Q: The target is DDY38_10335, a UPF0102 protein from a Bacillota bacterium: MVAVPCTVAPSGVWSMNKQAVGKKGEEFAMATARAEGYQVIEHNYRCPLGEIDLILQKGDIVVFAEVKTRRGDSFGEAWESVTESKQERIRRVAAWYVRERDLCQCTFRFDVFSIHIERQPCQYRWFKDAF

The starting nanobody is: QVQLQESGGGLVQAGGSLRLSCAVSGSISIIYFMDWYRQAPGKQRELVASLDNRGSTNYADSVKGRFTITRDNAKNTVYLQMNSLKPEDTAVYYCHAILRLRPQPRRFSSYWGQGTQVTVSS

Backbone model:
Amino acid sequence: MVAVPCTVAPSGVWSMNKQAVGKKGEEFAMATARAEGYQVIEHNYRCPLGEIDLILQKGDIVVFAEVKTRRGDSFGEAWESVTESKQERIRRVAAWYVRERDLCQCTFRFDVFSIHIERQPCQYRWFKDAF
Amino acid sequence: QVQLQESGGGLVQAGGSLRLSCAVSGSISIIYFMDWYRQAPGKQRELVASLDNRGSTNYADSVKGRFTITRDNAKNTVYLQMNSLKPEDTAVYYCHAILRLRPQPRRFSSYWGQGTQVTVSS
Repeated sequence: MVAVPCTVAPSGVWSMNKQAVGKKGEEFAMATARAEGYQVIEHNYRCPLGEIDLILQKGDIVVFAEVKTRRGDSFGEAWESVTESKQERIRRVAAWYVRERDLCQCTFRFDVFSIHIERQPCQYRWFKDAF
Repeated sequence: QVQLQESGGGLVQAGGSLRLSCAVSGSISIIYFMDWYRQAPGKQRELVASLDNRGSTNYADSVKGRFTITRDNAKNTVYLQMNSLKPEDTAVYYCHAILRLRPQPRRFSSYWGQGTQVTVSS
């Protein structure tokens, strides 16, 4: 159920820009989340305090997710982690979002998606409750 | 059981100054935002000033340069210093917080004060 068959997001829609590798990773993460019954309620949310890649919801659980996309060989620990500074920035943006959308009655979670988009099938890990 | 207790409102002449206080109590894990909102007669409530847990501030354009939000961590109290007051600043001012309670670590909670009247006469 975590594995949606990985086809890289439809090439025709995204092929206009080779720098869209991150967008293809985010498209895959969204498809994966939907396959597990999550709704995608924001993509690339911005506020004065910063940004969150994905905001998902399933029932009364709201998920703030960072998406890490890579194309080739890389050293795993660095690309699968979010620094403490980034974690705190994400928490502040999440609090801003919760205030704006009146979600205080919800349970929240912070996740990380780690995605290799140039593999067939696409390889990924979804770190739930990552921080 | 979080309580936000506002004080410092009143009547002041245009050009004058006033300091609002908001004391926060309760079993709190972390406060992400301490905010001041205001609501003038016949208008919607608007965010005036916000202070986050890292000390970053945000102000409505209409009050930038005149109002300053600060925090006293020892007293768990937030202040709104209002200088160069104008009749247009007349409103009920509300303290607001977004926070996490110690027994509910996965939830944000929103709390409001009772409001304090600020009246600026010309």

Where do they meet?

A: With each chain numbered sequentially, the site spans the target's helical residues from Arg91 to Glu100, a loop around Leu49, and a loop and strand from Cys104 to Phe108. All structures and binding effects here are computed, with no binder made or measured.

Q: The starting design is our first reference. What about Asp35Met with Arg107Trp? Binder Asp35 in CDR1 forms a salt bridge with target Arg99, and Arg107 in CDR3 hydrogen-bonds to the backbone of target Gln105.

A: The variant is predicted to bind far more weakly, with no reliable placement. Losing the salt bridge is a plausible cause, though the bulky tryptophan may contribute.

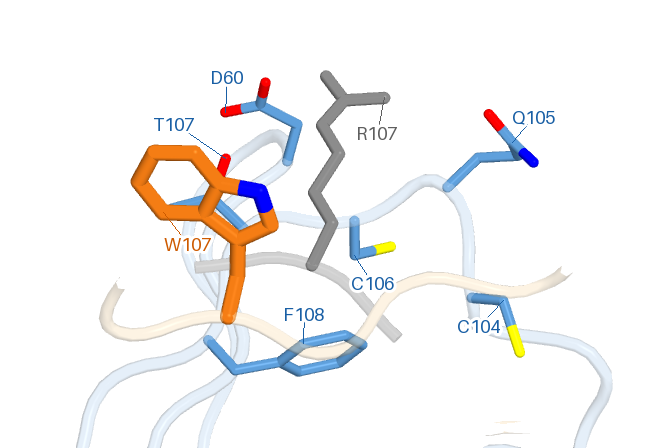
Arg107Trp, old side chain gray and new orange, with target Asp60 and Cys104 through Phe108 in blue. In every panel, a dashed line is a polar contact in that particular model; the description keeps to bonds found in a majority of the models.

Q: And Tyr32Asn with Ser50Lys? Tyr32 in CDR1 lies against target Arg91 and Ala95, while Ser50 in CDR2 hydrogen-bonds to target Arg99.

A: That is a large predicted loss, and the binding geometry is uncertain. Asparagine gives up the ring's surface, and lysine may repel Arg99.

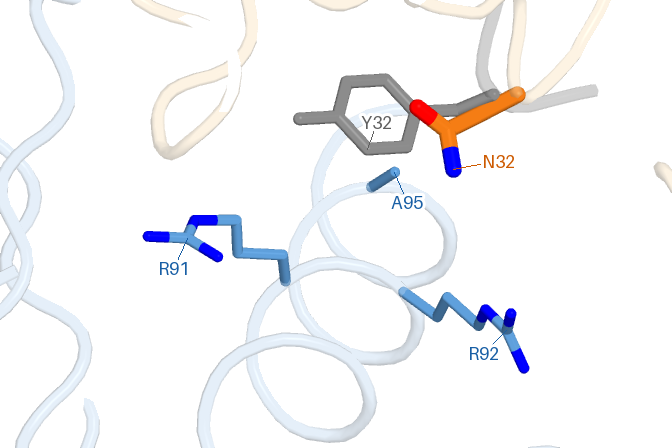
Tyr32Asn beside target Arg91, Arg92 and Ala95.

Q: What about Ile98Phe with Arg106Asn, both in CDR3? Ile98 touches target Arg99. Arg106 meets target Thr107, pairs with Asp129 and shares a backbone hydrogen bond with target Phe108.

A: This variant is expected to be a stronger binder and becomes the reference. Phe98 reaches target Ala95, Val98, Arg99 and Cys104, while Asn106 keeps only the backbone bond. Binder Asn58 gains target Pro48 and Trp96, and binder Ser110 leaves Cys104. The ring's broader packing may outweigh the lost salt bridge, but the edits are not separated here.

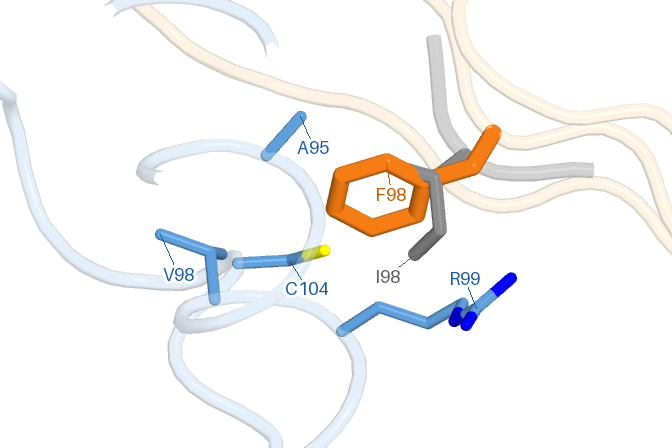
Ile98Phe among target Ala95, Val98, Arg99 and Cys104.

Q: What if Phe98Leu replaces that ring between the target helix and Cys104?

A: It is predicted to weaken binding greatly. Leucine keeps target Ala95 and Arg99 but misses Val98 and Cys104, and binder Asn58 loses Pro48. Hydrophobicity alone seems insufficient without the ring's reach.

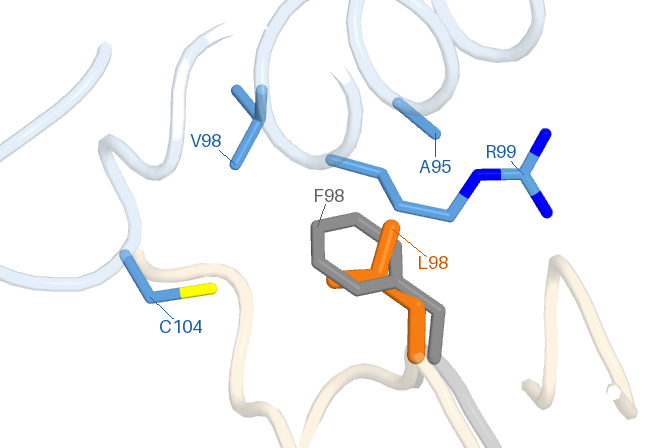
Phe98Leu with target Ala95, Val98, Arg99 and Cys104.

Q: Asn58 in CDR2 rests against target Pro48 and Trp96. How does Asn58Ala fare?

A: A weaker binder is expected. Alanine retains only Trp96, probably because it is too short to span both.

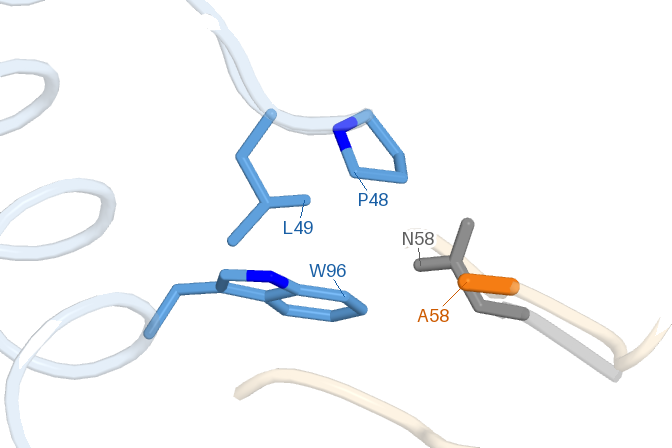
Asn58Ala near target Pro48, Leu49 and Trp96.

Q: And Phe33Gly with Arg107His? Phe33 in CDR1 contacts target Leu49, Ala95, Trp96 and Arg99, whereas binder Arg107 only grazes the target from Cys104 to Phe108.

A: The predicted loss is large, and no dependable complex emerges. Removing the well-surrounded ring is the likelier cause, although neither edit is isolated.

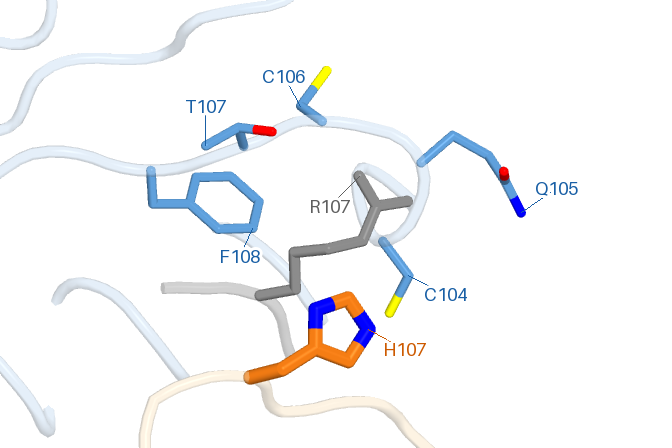
Arg107His overlaid on the reference pose, with target Cys104 through Phe108.

Q: What of Asn53Trp with Ser109Trp? Asn53 in CDR2 brushes target Arg92, and Ser109 in CDR3 hardly reaches target Cys104.

A: Together they are predicted to weaken binding sharply. Trp53 meets target Leu49 and Arg92, Trp109 finds no lasting partner, and the binder shifts. Binder Tyr32 and Arg100 gain polar contacts with target Glu88, and binder Arg54 reaches Leu49 while escaping Arg92's charge. However, binder Phe33 loses Leu49 and Trp96, so added bulk may be displacing more valuable packing.

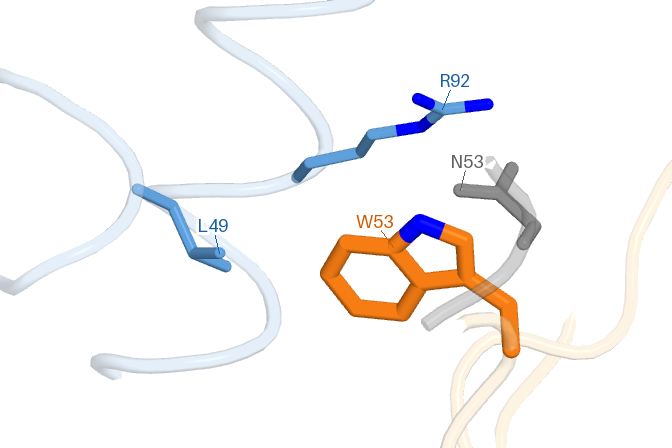
Asn53Trp beside target Leu49 and Arg92.

Q: How about Phe98Ser with Arg100Glu? Binder Phe98 bridges the target helix and Cys104, while Arg100 in CDR3 has no consistent partner in this reference.

A: This is expected to be a much weaker binder, and its position is unresolved. Small, polar serine probably leaves the ring's space empty; glutamate's share is unclear.

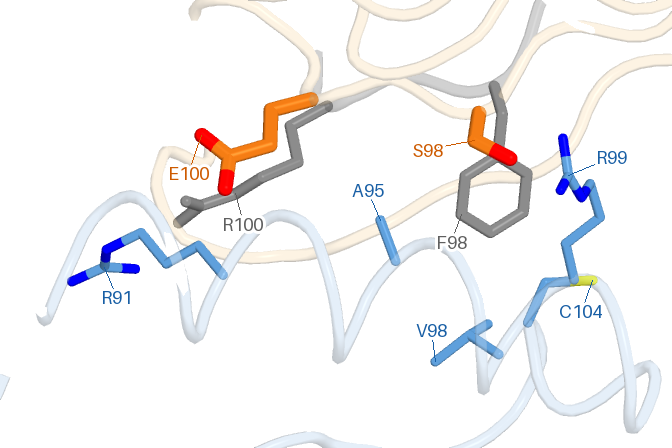
Phe98Ser and Arg100Glu with target Arg91, Ala95, Val98, Arg99 and Cys104.

Q: And Phe98Val alone, replacing the same bridging ring?

A: It brings a large predicted loss. Valine touches target Ala95, Val98 and Arg99 but not Cys104, and the binder moves. Binder Asn53 gains a hydrogen bond to target Arg92, and binder Phe108 meets target Phe110, but binder Asn58's packing and Asn106's backbone bond disappear. Valine seems too short to hold the original arrangement.

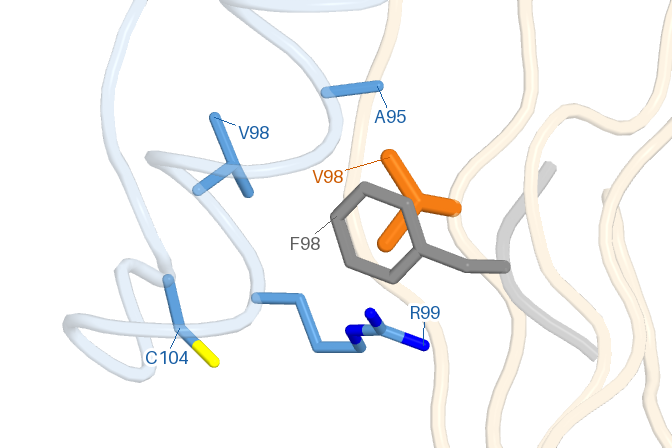
Phe98Val among target Ala95, Val98, Arg99 and Cys104.

Q: Arg54 in CDR2 lies against target Arg92, their positive charges close. What happens with Arg54Val plus Phe98His, which changes the ring on the target helix?

A: The variant is predicted to bind much more weakly and cannot be placed with confidence. Histidine is aromatic but smaller and more polar, so it may substitute poorly. Valine's effect cannot be separated.

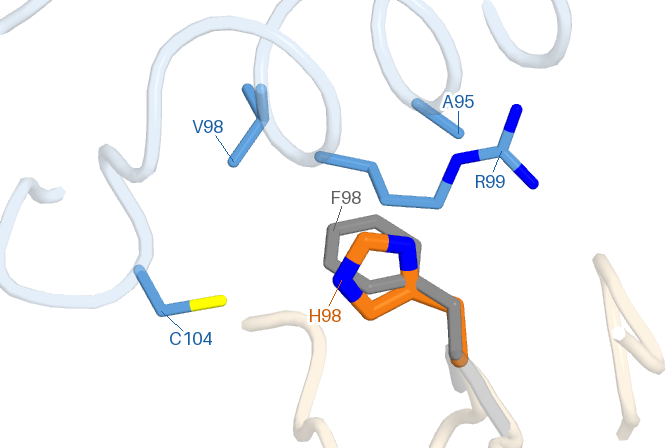
Phe98His overlaid on the reference pose, with target Ala95, Val98, Arg99 and Cys104.

Q: What about Arg54Ala alone, at that same contact with target Arg92?

A: It is predicted to strengthen binding, and this variant becomes the reference. Alanine still touches Arg92, and binder Asp52 now packs there too. Relief of charge repulsion is the likely reason.

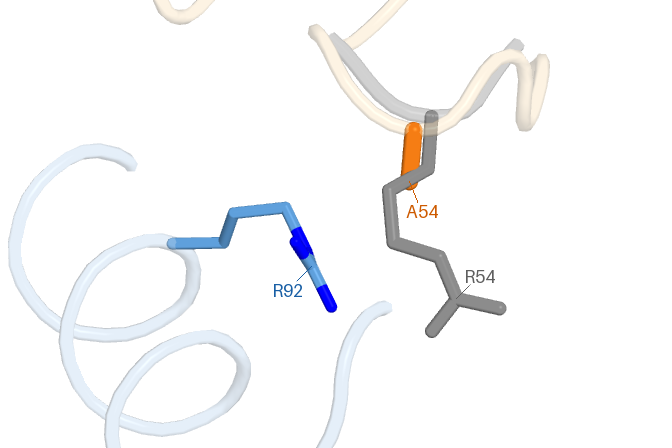
Arg54Ala beside target Arg92.

Q: And Asp35Arg with Pro105Gly? Binder Asp35 pairs with target Arg99, and Pro105 in CDR3 skims target Phe108.

A: A far weaker binder is expected, with no trustworthy pose. Arginine probably turns attraction into repulsion, and glycine may also loosen the loop.

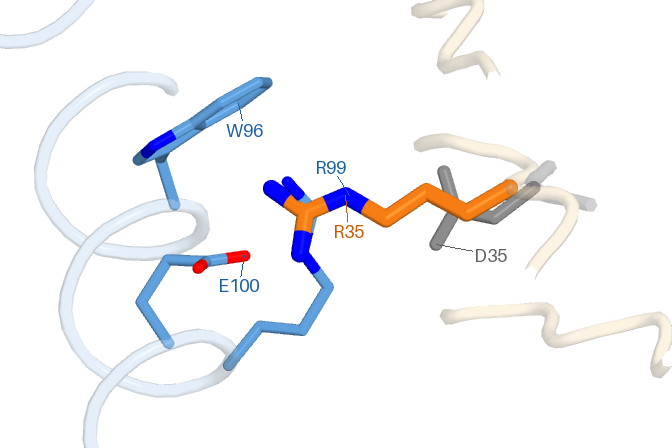
Asp35Arg overlaid on the reference pose, with target Trp96, Arg99 and Glu100.

Q: Binder Tyr32 now lies across target Arg91, Arg92 and Ala95. What does Tyr32Glu do?

A: It gives a predicted loss. Glutamate keeps only Ala95, and binder Asn53 loses its packing against Arg92. Despite their charge, these arginines seem better served here by a broad ring than by an acid.

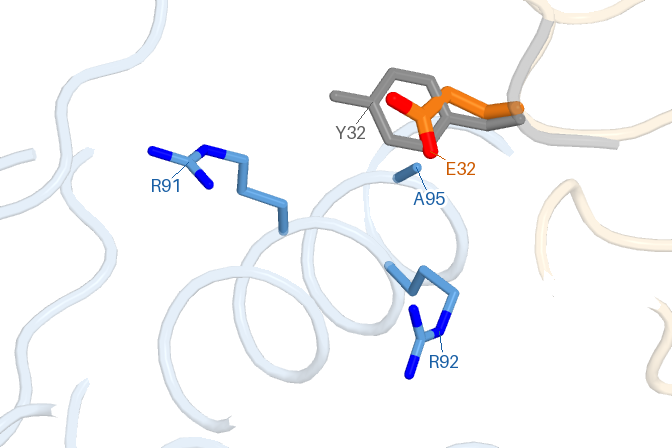
Tyr32Glu with target Arg91, Arg92 and Ala95.

Q: What about Arg100Ile with Pro105Leu? Binder Arg100 now leans on target Phe108, which Pro105 scarcely meets.

A: This variant is predicted to bind more tightly and becomes the reference. Ile100 keeps the Phe108 contact, Leu105 grazes target Thr107, and binder Asn106 adds packing against Phe108. Isoleucine may suit that aromatic neighbour better, or replacing proline may let the loop settle; neither edit earns the credit alone.

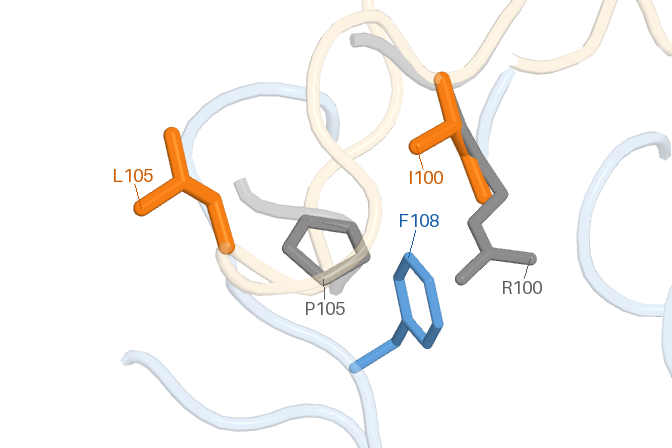
Arg100Ile and Pro105Leu near target Phe108.

Q: Binder Phe98 still contacts target Ala95, Val98, Arg99 and Cys104. How does Phe98Gly fare?

A: The predicted loss is large, leaving no clear binding mode. With no side chain, glycine presumably opens a cavity and makes CDR3 more flexible.

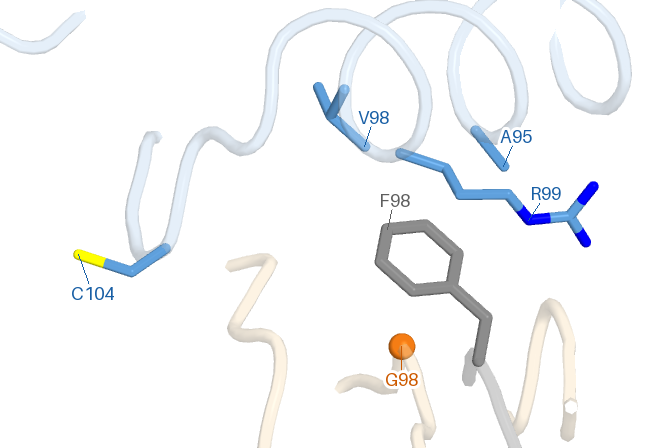
Phe98Gly with target Ala95, Val98, Arg99 and Cys104.

Q: Which design comes out best?

A: The one carrying Arg54Ala, Ile98Phe, Arg100Ile, Pro105Leu and Arg106Asn. It has a confidently modelled interface and is expected to be a far stronger binder than the start: QVQLQESGGGLVQAGGSLRLSCAVSGSISIIYFMDWYRQAPGKQRELVASLDNAGSTNYADSVKGRFTITRDNAKNTVYLQMNSLKPEDTAVYYCHAFLILRPQLNRFSSYWGQGTQVTVSS

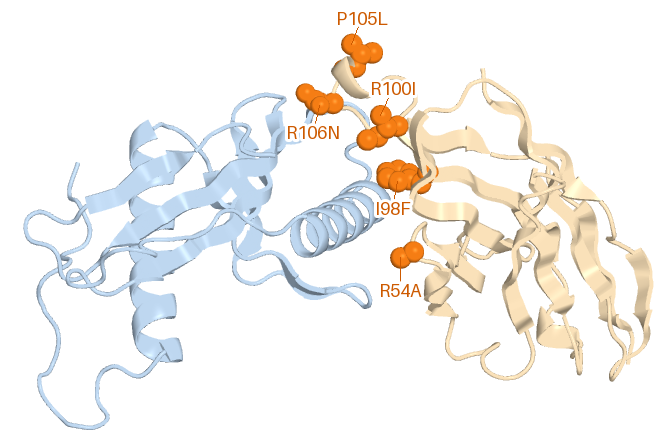
The final complex, target pale blue and binder pale orange, with side chains that differ from the start as orange spheres.

Q: So what does this target want from a binder?

A: The predictions favor aromatic packing along the target helix. The clearest case is binder Phe98, where leucine, valine and glycine all fall far short. Binder Tyr32 does better than glutamate, and binder Phe33 and Phe108 also cover the helix, though neither is edited alone.

Around that core, they favor keeping binder Asp35 and Ser50 as polar partners for target Arg99, on evidence from paired edits, and Asn58 beside target Trp96. Small, neutral alanine suits binder position 54, next to target Arg92. Along the target strand, the favored design combines hydrophobic Ile100 and Leu105 with Asn106's backbone hydrogen bond.

They argue against shrinking the interface rings, placing positive charges beside target Arg92 or Arg99, and adding tryptophans together at binder positions 53 and 109.